Side-chain swaps in a minibinder against a viral NADAR protein

The target is a NADAR domain-containing protein from an unclassified Weaselvirus, possibly just one domain of it: MFRKENFFLSNFYPARVEYEGKVYETSEHAFQAAKTLDEDEREWVRLADGPKEAKARGRKVTLRPDWDERIATKQMAKILKSKFSDPELREKLLATGGKTLIEGNYWHDNKWGVCLCEKCPGEGTNTLGMILSMIRMMIKNAS

The starting binder is a 64-residue minibinder: MKKDEDEEEDEELKKFFKKILKKDFSEEERENFKLIAEALGLTKKDLKEFVKLIEKFYDEIKKQ

The predicted pose of the binder on its target:
Amino acid sequence: MFRKENFFLSNFYPARVEYEGKVYETSEHAFQAAKTLDEDEREWVRLADGPKEAKARGRKVTLRPDWDERIATKQMAKILKSKFSDPELREKLLATGGKTLIEGNYWHDNKWGVCLCEKCPGEGTNTLGMILSMIRMMIKNAS
Amino acid sequence: MKKDEDEEEDEELKKFFKKILKKDFSEEERENFKLIAEALGLTKKDLKEFVKLIEKFYDEIKKQ
Repeated sequence: MFRKENFFLSNFYPARVEYEGKVYETSEHAFQAAKTLDEDEREWVRLADGPKEAKARGRKVTLRPDWDERIATKQMAKILKSKFSDPELREKLLATGGKTLIEGNYWHDNKWGVCLCEKCPGEGTNTLGMILSMIRMMIKNAS
Repeated sequence: MKKDEDEEEDEELKKFFKKILKKDFSEEERENFKLIAEALGLTKKDLKEFVKLIEKFYDEIKKQ
């Protein structure tokens, strides 16, 4: 769902993300690095050539002992808050107005988005869209 | 090792969201809302608007 003029909402969009003392090229890099507490593995993920490689490296890191869906949600929220501290991205996010932000997919991701496939149509908590909507609201209310 | 008082605050947040939303949300959904609110540093003012966003989202999803 995050395509064309809405691609800036994607974790793959090039954006400066500060997370736990390091700077990442996308929110995907930061999220994959957050899966491990090993500083060498974090650096390895951070230096990945593009978000697809960062995701691939994130599958190979030593998962932190407390990694689960709850912790993943918490880290993603922190990461996206940092992404949208950039003035240009804040303006783009506000320009979506009051539109419902839904991350659709066809590969059964019921946590971060909403699955649109025929087997599980409309299933999912749209956690990514909810975080983005919350940040949009906080930016609007802080002004 | 001691019991964590954050566990009591977690339960209060869950009760608050359940009461305000007036919807049959799963435990996972309530946990997600709580985690997002904590991570973003939501104020009491923001919580009222957050409930409206959640209701709008679930109305949109159920129509599909």

The site spans two helical stretches of the target, E69 to K81 and T127 to N141, and nearby loops carrying T100, I102, V114 and T125. All structures here are modeled, so every effect on binding is a prediction rather than a measurement.

Each mutant is made from the reference, the best design so far, and compared with it. Residues belong to the binder unless marked as the target's.

Problem: E29 in helix 2 grazes target T125, and loop residue L42 rests on target M138. Is E29R/L42S predicted to bind more strongly or more weakly than the reference?

Solution: Neither; it binds about equally, and the start remains the reference. R29 skims target E123 to T125, S42 only brushes target M138, and I61 leaves target V114. The leucine's packing seems dispensable here.

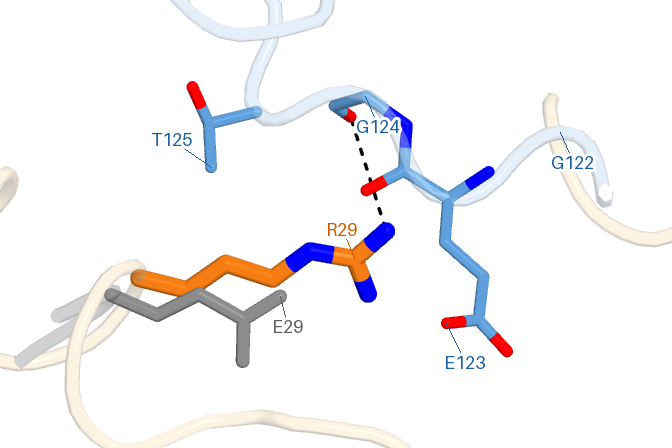
E29R beside target G122 to T125, with the old side chain gray, the new one orange and target residues blue. Here and below, any dashes link polar atoms that lie close in one sampled model; the text follows the consensus of the predictions, so the two can differ.

Problem: L53 in helix 3 lies against target S133 and M137. Is modeled binding worse or better with L53Y?

Solution: Neither, so the reference stays. Y53 finds no steady partner, and the contacts do not explain why that costs nothing.

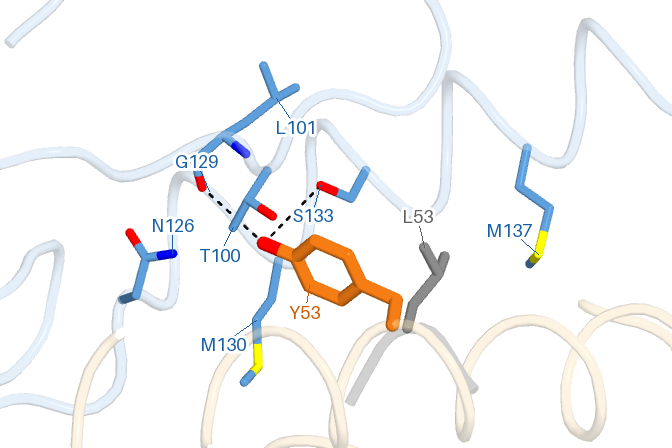
L53Y with nearby target residues, including M130, S133 and M137.

Problem: E28 in helix 2 sits near the like charge of target E69. Is E28A predicted to be harmful or helpful?

Solution: Neither, apparently, and it is dropped. A28 has no lasting target contact, and I61 loses target V114. Any repulsion between the glutamates is probably minor.

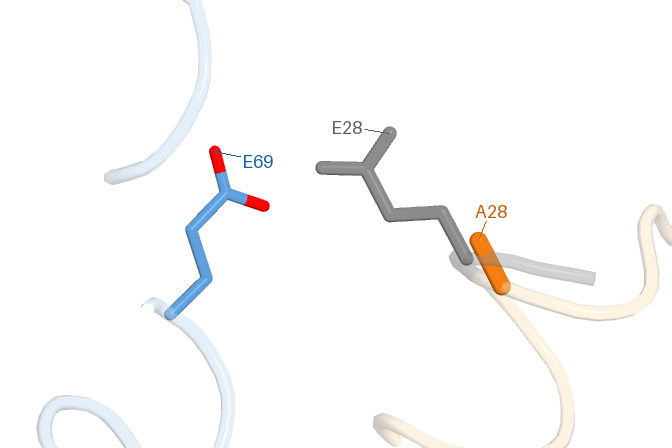
E28A and target E69.

Problem: L35 in helix 2 leans on target R70, and D46 in helix 3 hydrogen-bonds to target N141. How does L35T/D46E alter the modeled interaction?

Solution: It is enhanced, and this mutant becomes the reference. T35 meets target R70, T73 and K74, while E46 trades the hydrogen bond for packing against target M137. E29 also settles on target T125, and F57 on target I102. A small polar threonine may suit its charged surroundings better than leucine, though neither swap is tested alone.

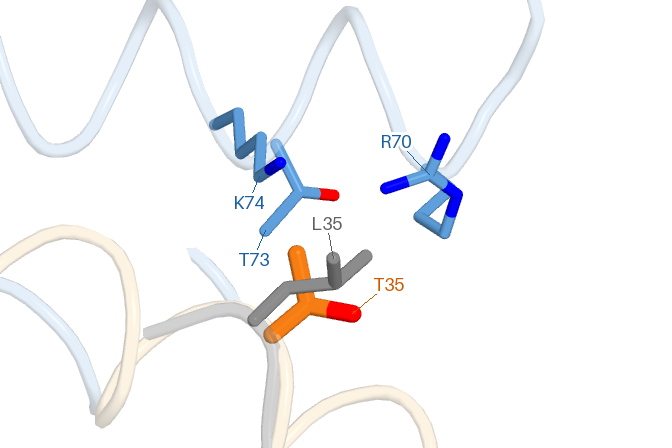
L35T among target R70, T73 and K74.

Problem: In helix 3, E49 touches target M137 and hydrogen-bonds to target N141, while F57 covers target T100, I102, V114, N126 and M130. Does E49T/F57V push predicted affinity up or down?

Solution: Neither direction, it seems, and the reference holds. T49 keeps the packing without the hydrogen bond, and V57 keeps every partner except target V114. A smaller hydrophobic residue may suffice at 57.

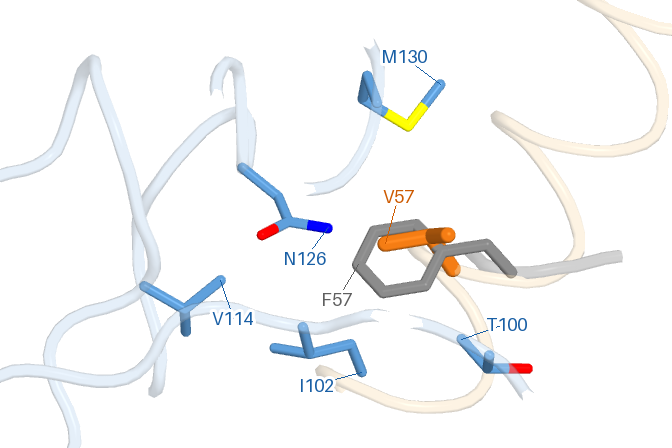
F57V with target T100, I102, V114, N126 and M130.

Problem: I54 in helix 3 contacts target M130. Is I54A expected to make a stronger binder or a weaker one?

Solution: Neither, so isoleucine stays. A54 hardly reaches target M130 and F57 loses target I102, suggesting that these contacts contribute little here.

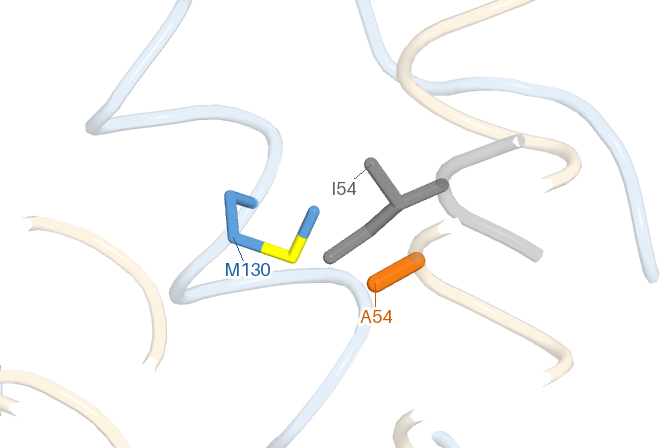
I54A next to target M130.

Problem: E49 still lies on target M137 and hydrogen-bonds to target N141. Is predicted binding worse or better with E49Q?

Solution: Better, and the swap joins the reference. Q49 preserves both contacts, L53 gains target M134, and E46 moves from target M137 to M134. Glutamine plausibly helps by shedding a charge near E46 while keeping the hydrogen bond that the shorter threonine lost.

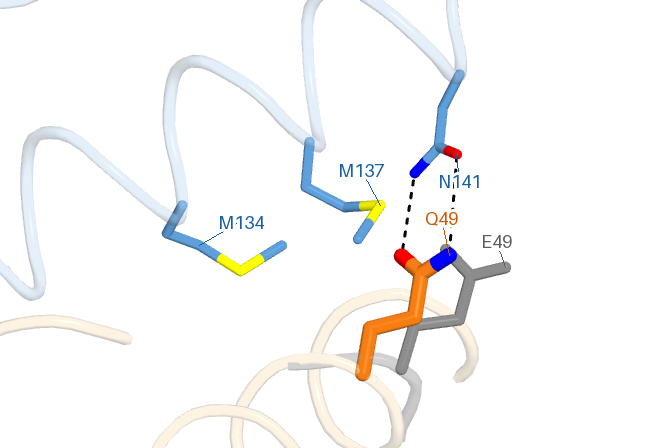
E49Q with target M134, M137 and N141.

Problem: In helix 3, K56 hydrogen-bonds to the backbone of target G98, and I61 nestles against target I102, V114 and G122. Is K56Y/I61N harmful or helpful in the model?

Solution: Harmful, apparently, and the pair is discarded. Y56 merely grazes target T100, as N61 does target I102. Losing the hydrogen bond, the nonpolar packing or both probably loosens this end of the helix.

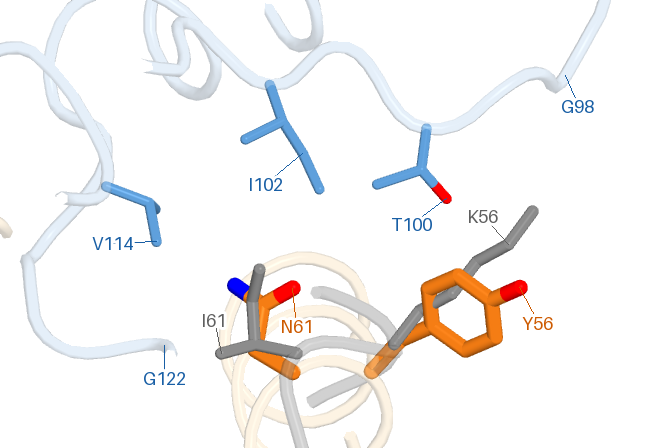
K56Y/I61N with target G98, T100, I102, V114 and G122.

Problem: F33 in helix 2 touches target T125, and F50 in helix 3 touches target M130 and M134. How does F33L/F50L change the computed interaction?

Solution: It is diminished, so the reference stands. L33 moves to target M130, and L50 retains only target M134. N32 loses its hydrogen bond to target T125, and I36 leaves target T127. Helix 2 may be seated less well, but either swap could be responsible.

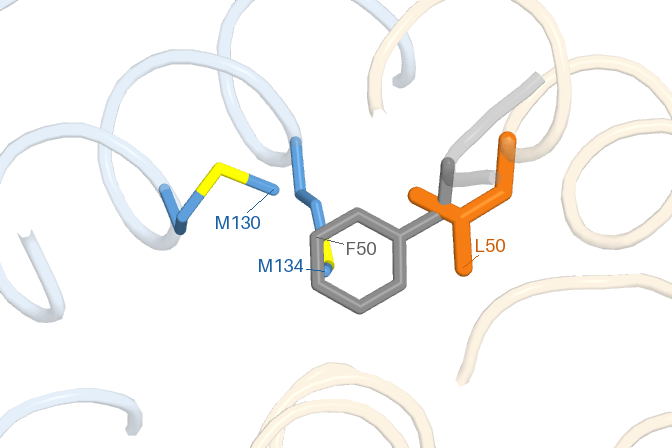
F50L beside target M130 and M134.

Problem: E28 has no steady target contact in the current reference. Would you expect E28Y to push affinity up or down?

Solution: Neither direction is predicted, and the swap is not kept. Y28 hydrogen-bonds to target E69 and lies against target E69 and T125. Added contacts need not bring a gain.

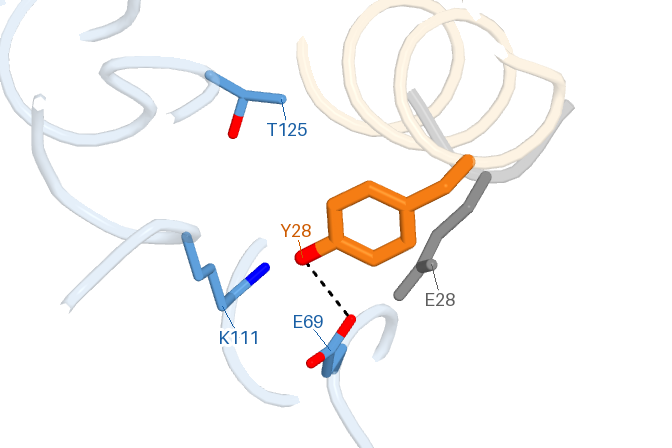
E28Y with target E69, K111 and T125.

Problem: T35 rests on target R70 and T73, and L53 on target M130, S133 and M134. Is T35N/L53E modeled as a stronger binder or a weaker one?

Solution: A far weaker one, and it is rejected. The binder shifts, with N35 against target R70 and K74 and E53 scarcely reaching target M137. Since tyrosine is tolerated at 53, a charge beside the methionines is a likely cause, although T35N may contribute.

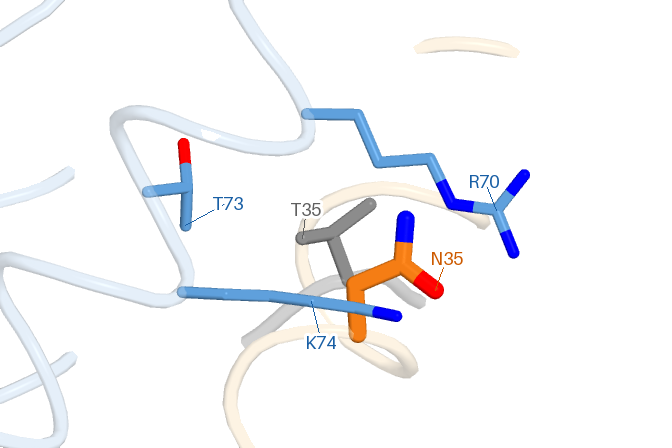
T35N among target R70, T73 and K74.

Problem: L40 in helix 2 sits among target A77, K81, M134, I135 and M138. Is computed binding worse or better with L40K?

Solution: Far worse, so leucine stays. The mutant cannot be placed reliably on the target, leaving its contacts unknown. Burying a charge in this largely nonpolar pocket, near target K81, is probably too costly.

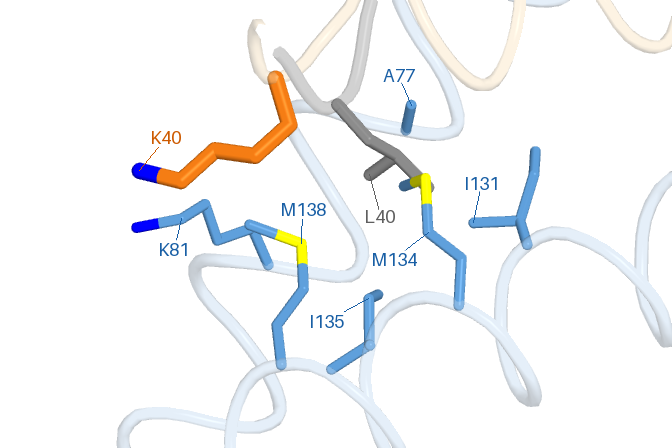
L40K with target A77, K81, I131, M134, I135 and M138.

Problem: E29 brushes target T125, and F33 presses against it. Is E29N/F33M expected to be harmful or helpful?

Solution: Harmful, apparently, and the reference is unchanged. N29 still skims target T125, but M33 turns to target M130 and M134, and the binder shifts. Both mutants that replace F33 lose the N32 hydrogen bond and fare worse, hinting that the ring helps position helix 2, though neither isolates it.

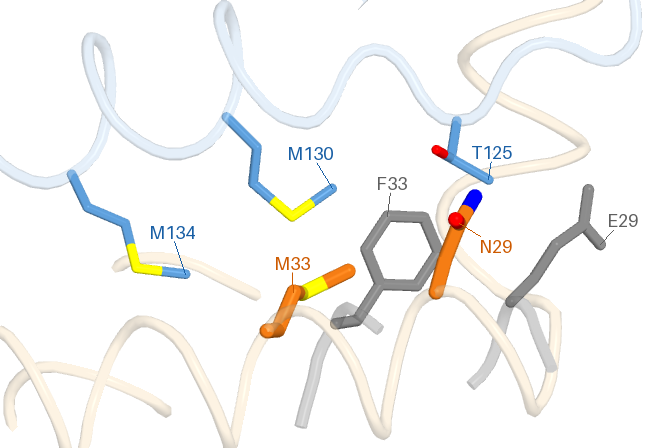
E29N/F33M with target T125, M130 and M134.

Problem: F50 lies on target M130 and M134, while Y58, also in helix 3, has no stable target contact. How does F50G/Y58R alter the predicted interaction?

Solution: It is enhanced, and both swaps enter the reference. G50 only grazes target M134 and M137, and R58 has no steady target partner. F33 gains target M134, T35 target K74, and L42 target M137, while some contacts go, including the bond from N32 to target T125. Removing the ring may let its neighbors repack, but Y58R could also act indirectly.

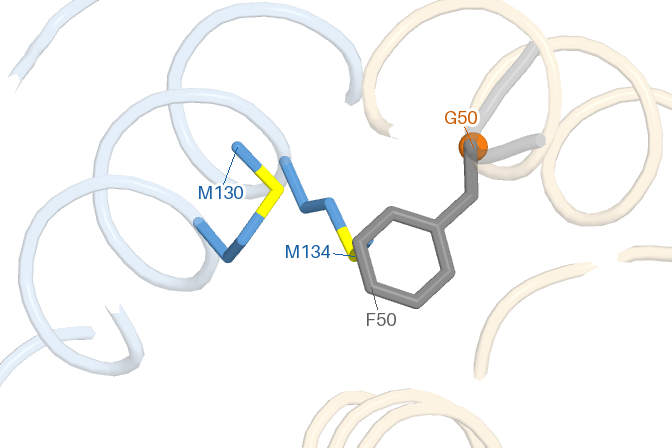
F50G beside target M130 and M134.

Problem: L40 now contacts target A77, K81, I135 and M138, with a backbone hydrogen bond to target K81. Does L40F move modeled affinity up or down?

Solution: Neither direction, it seems, so L40 remains. F40 adds target I131 and M134 but lacks the hydrogen bond. The pocket appears to accept nonpolar bulk much more readily than charge.

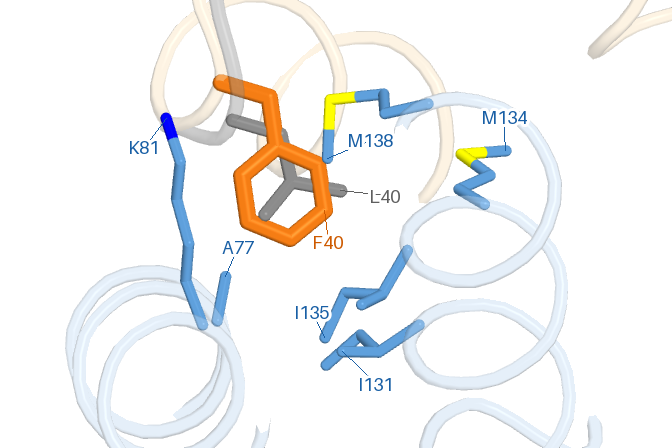
L40F with target A77, K81, I131, M134, I135 and M138.

Problem: Loop residue F25 has no lasting target contact, and I54 now rests on target M134. Is F25A/I54F predicted to be a stronger binder or a weaker one?

Solution: A weaker one, and it is set aside. A25 also lacks a target partner, F54 just skims target M130, and F57 loses that methionine. Alanine was tolerated at 54 earlier, so the ring may crowd its neighbors; alternatively, F25 may support the binder's fold.

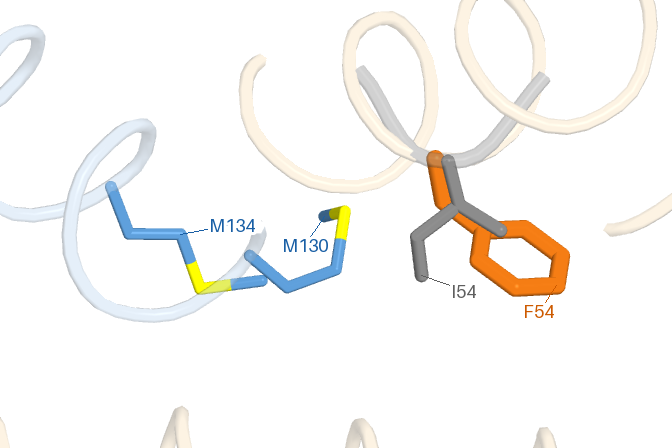
I54F near target M130 and M134.

The best design carries L35T/D46E/E49Q/F50G/Y58R, has a confidently modeled interface and is predicted to bind far better than the start: MKKDEDEEEDEELKKFFKKILKKDFSEEERENFKTIAEALGLTKKELKQGVKLIEKFRDEIKKQ

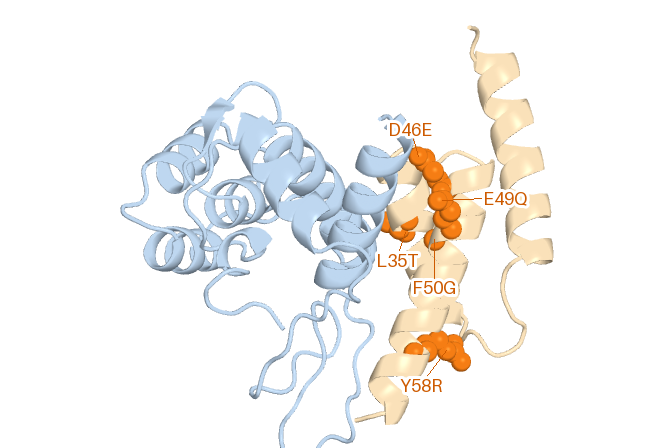
The final complex, with the target pale blue, the binder pale orange and side chains that differ from the start as orange spheres.

The predictions favor nonpolar side chains from helices 2 and 3 against the target's methionine-rich surface. Position 40 suits leucine or phenylalanine, with F33, I36 and L53 gathered around target M134. Toward the target's loops, they favor a hydrophobic residue at 57 and keeping K56 and I61, which were tested only together.

Around that core, they favor glutamine at 49, hydrogen-bonded to target N141, and the pairs T35 with E46 and G50 with R58. Extra contacts from position 28 bring no predicted benefit. They argue against lysine at 40 most directly and, less certainly because the swaps were paired, against a charge at 53, replacing F33 or enlarging I54.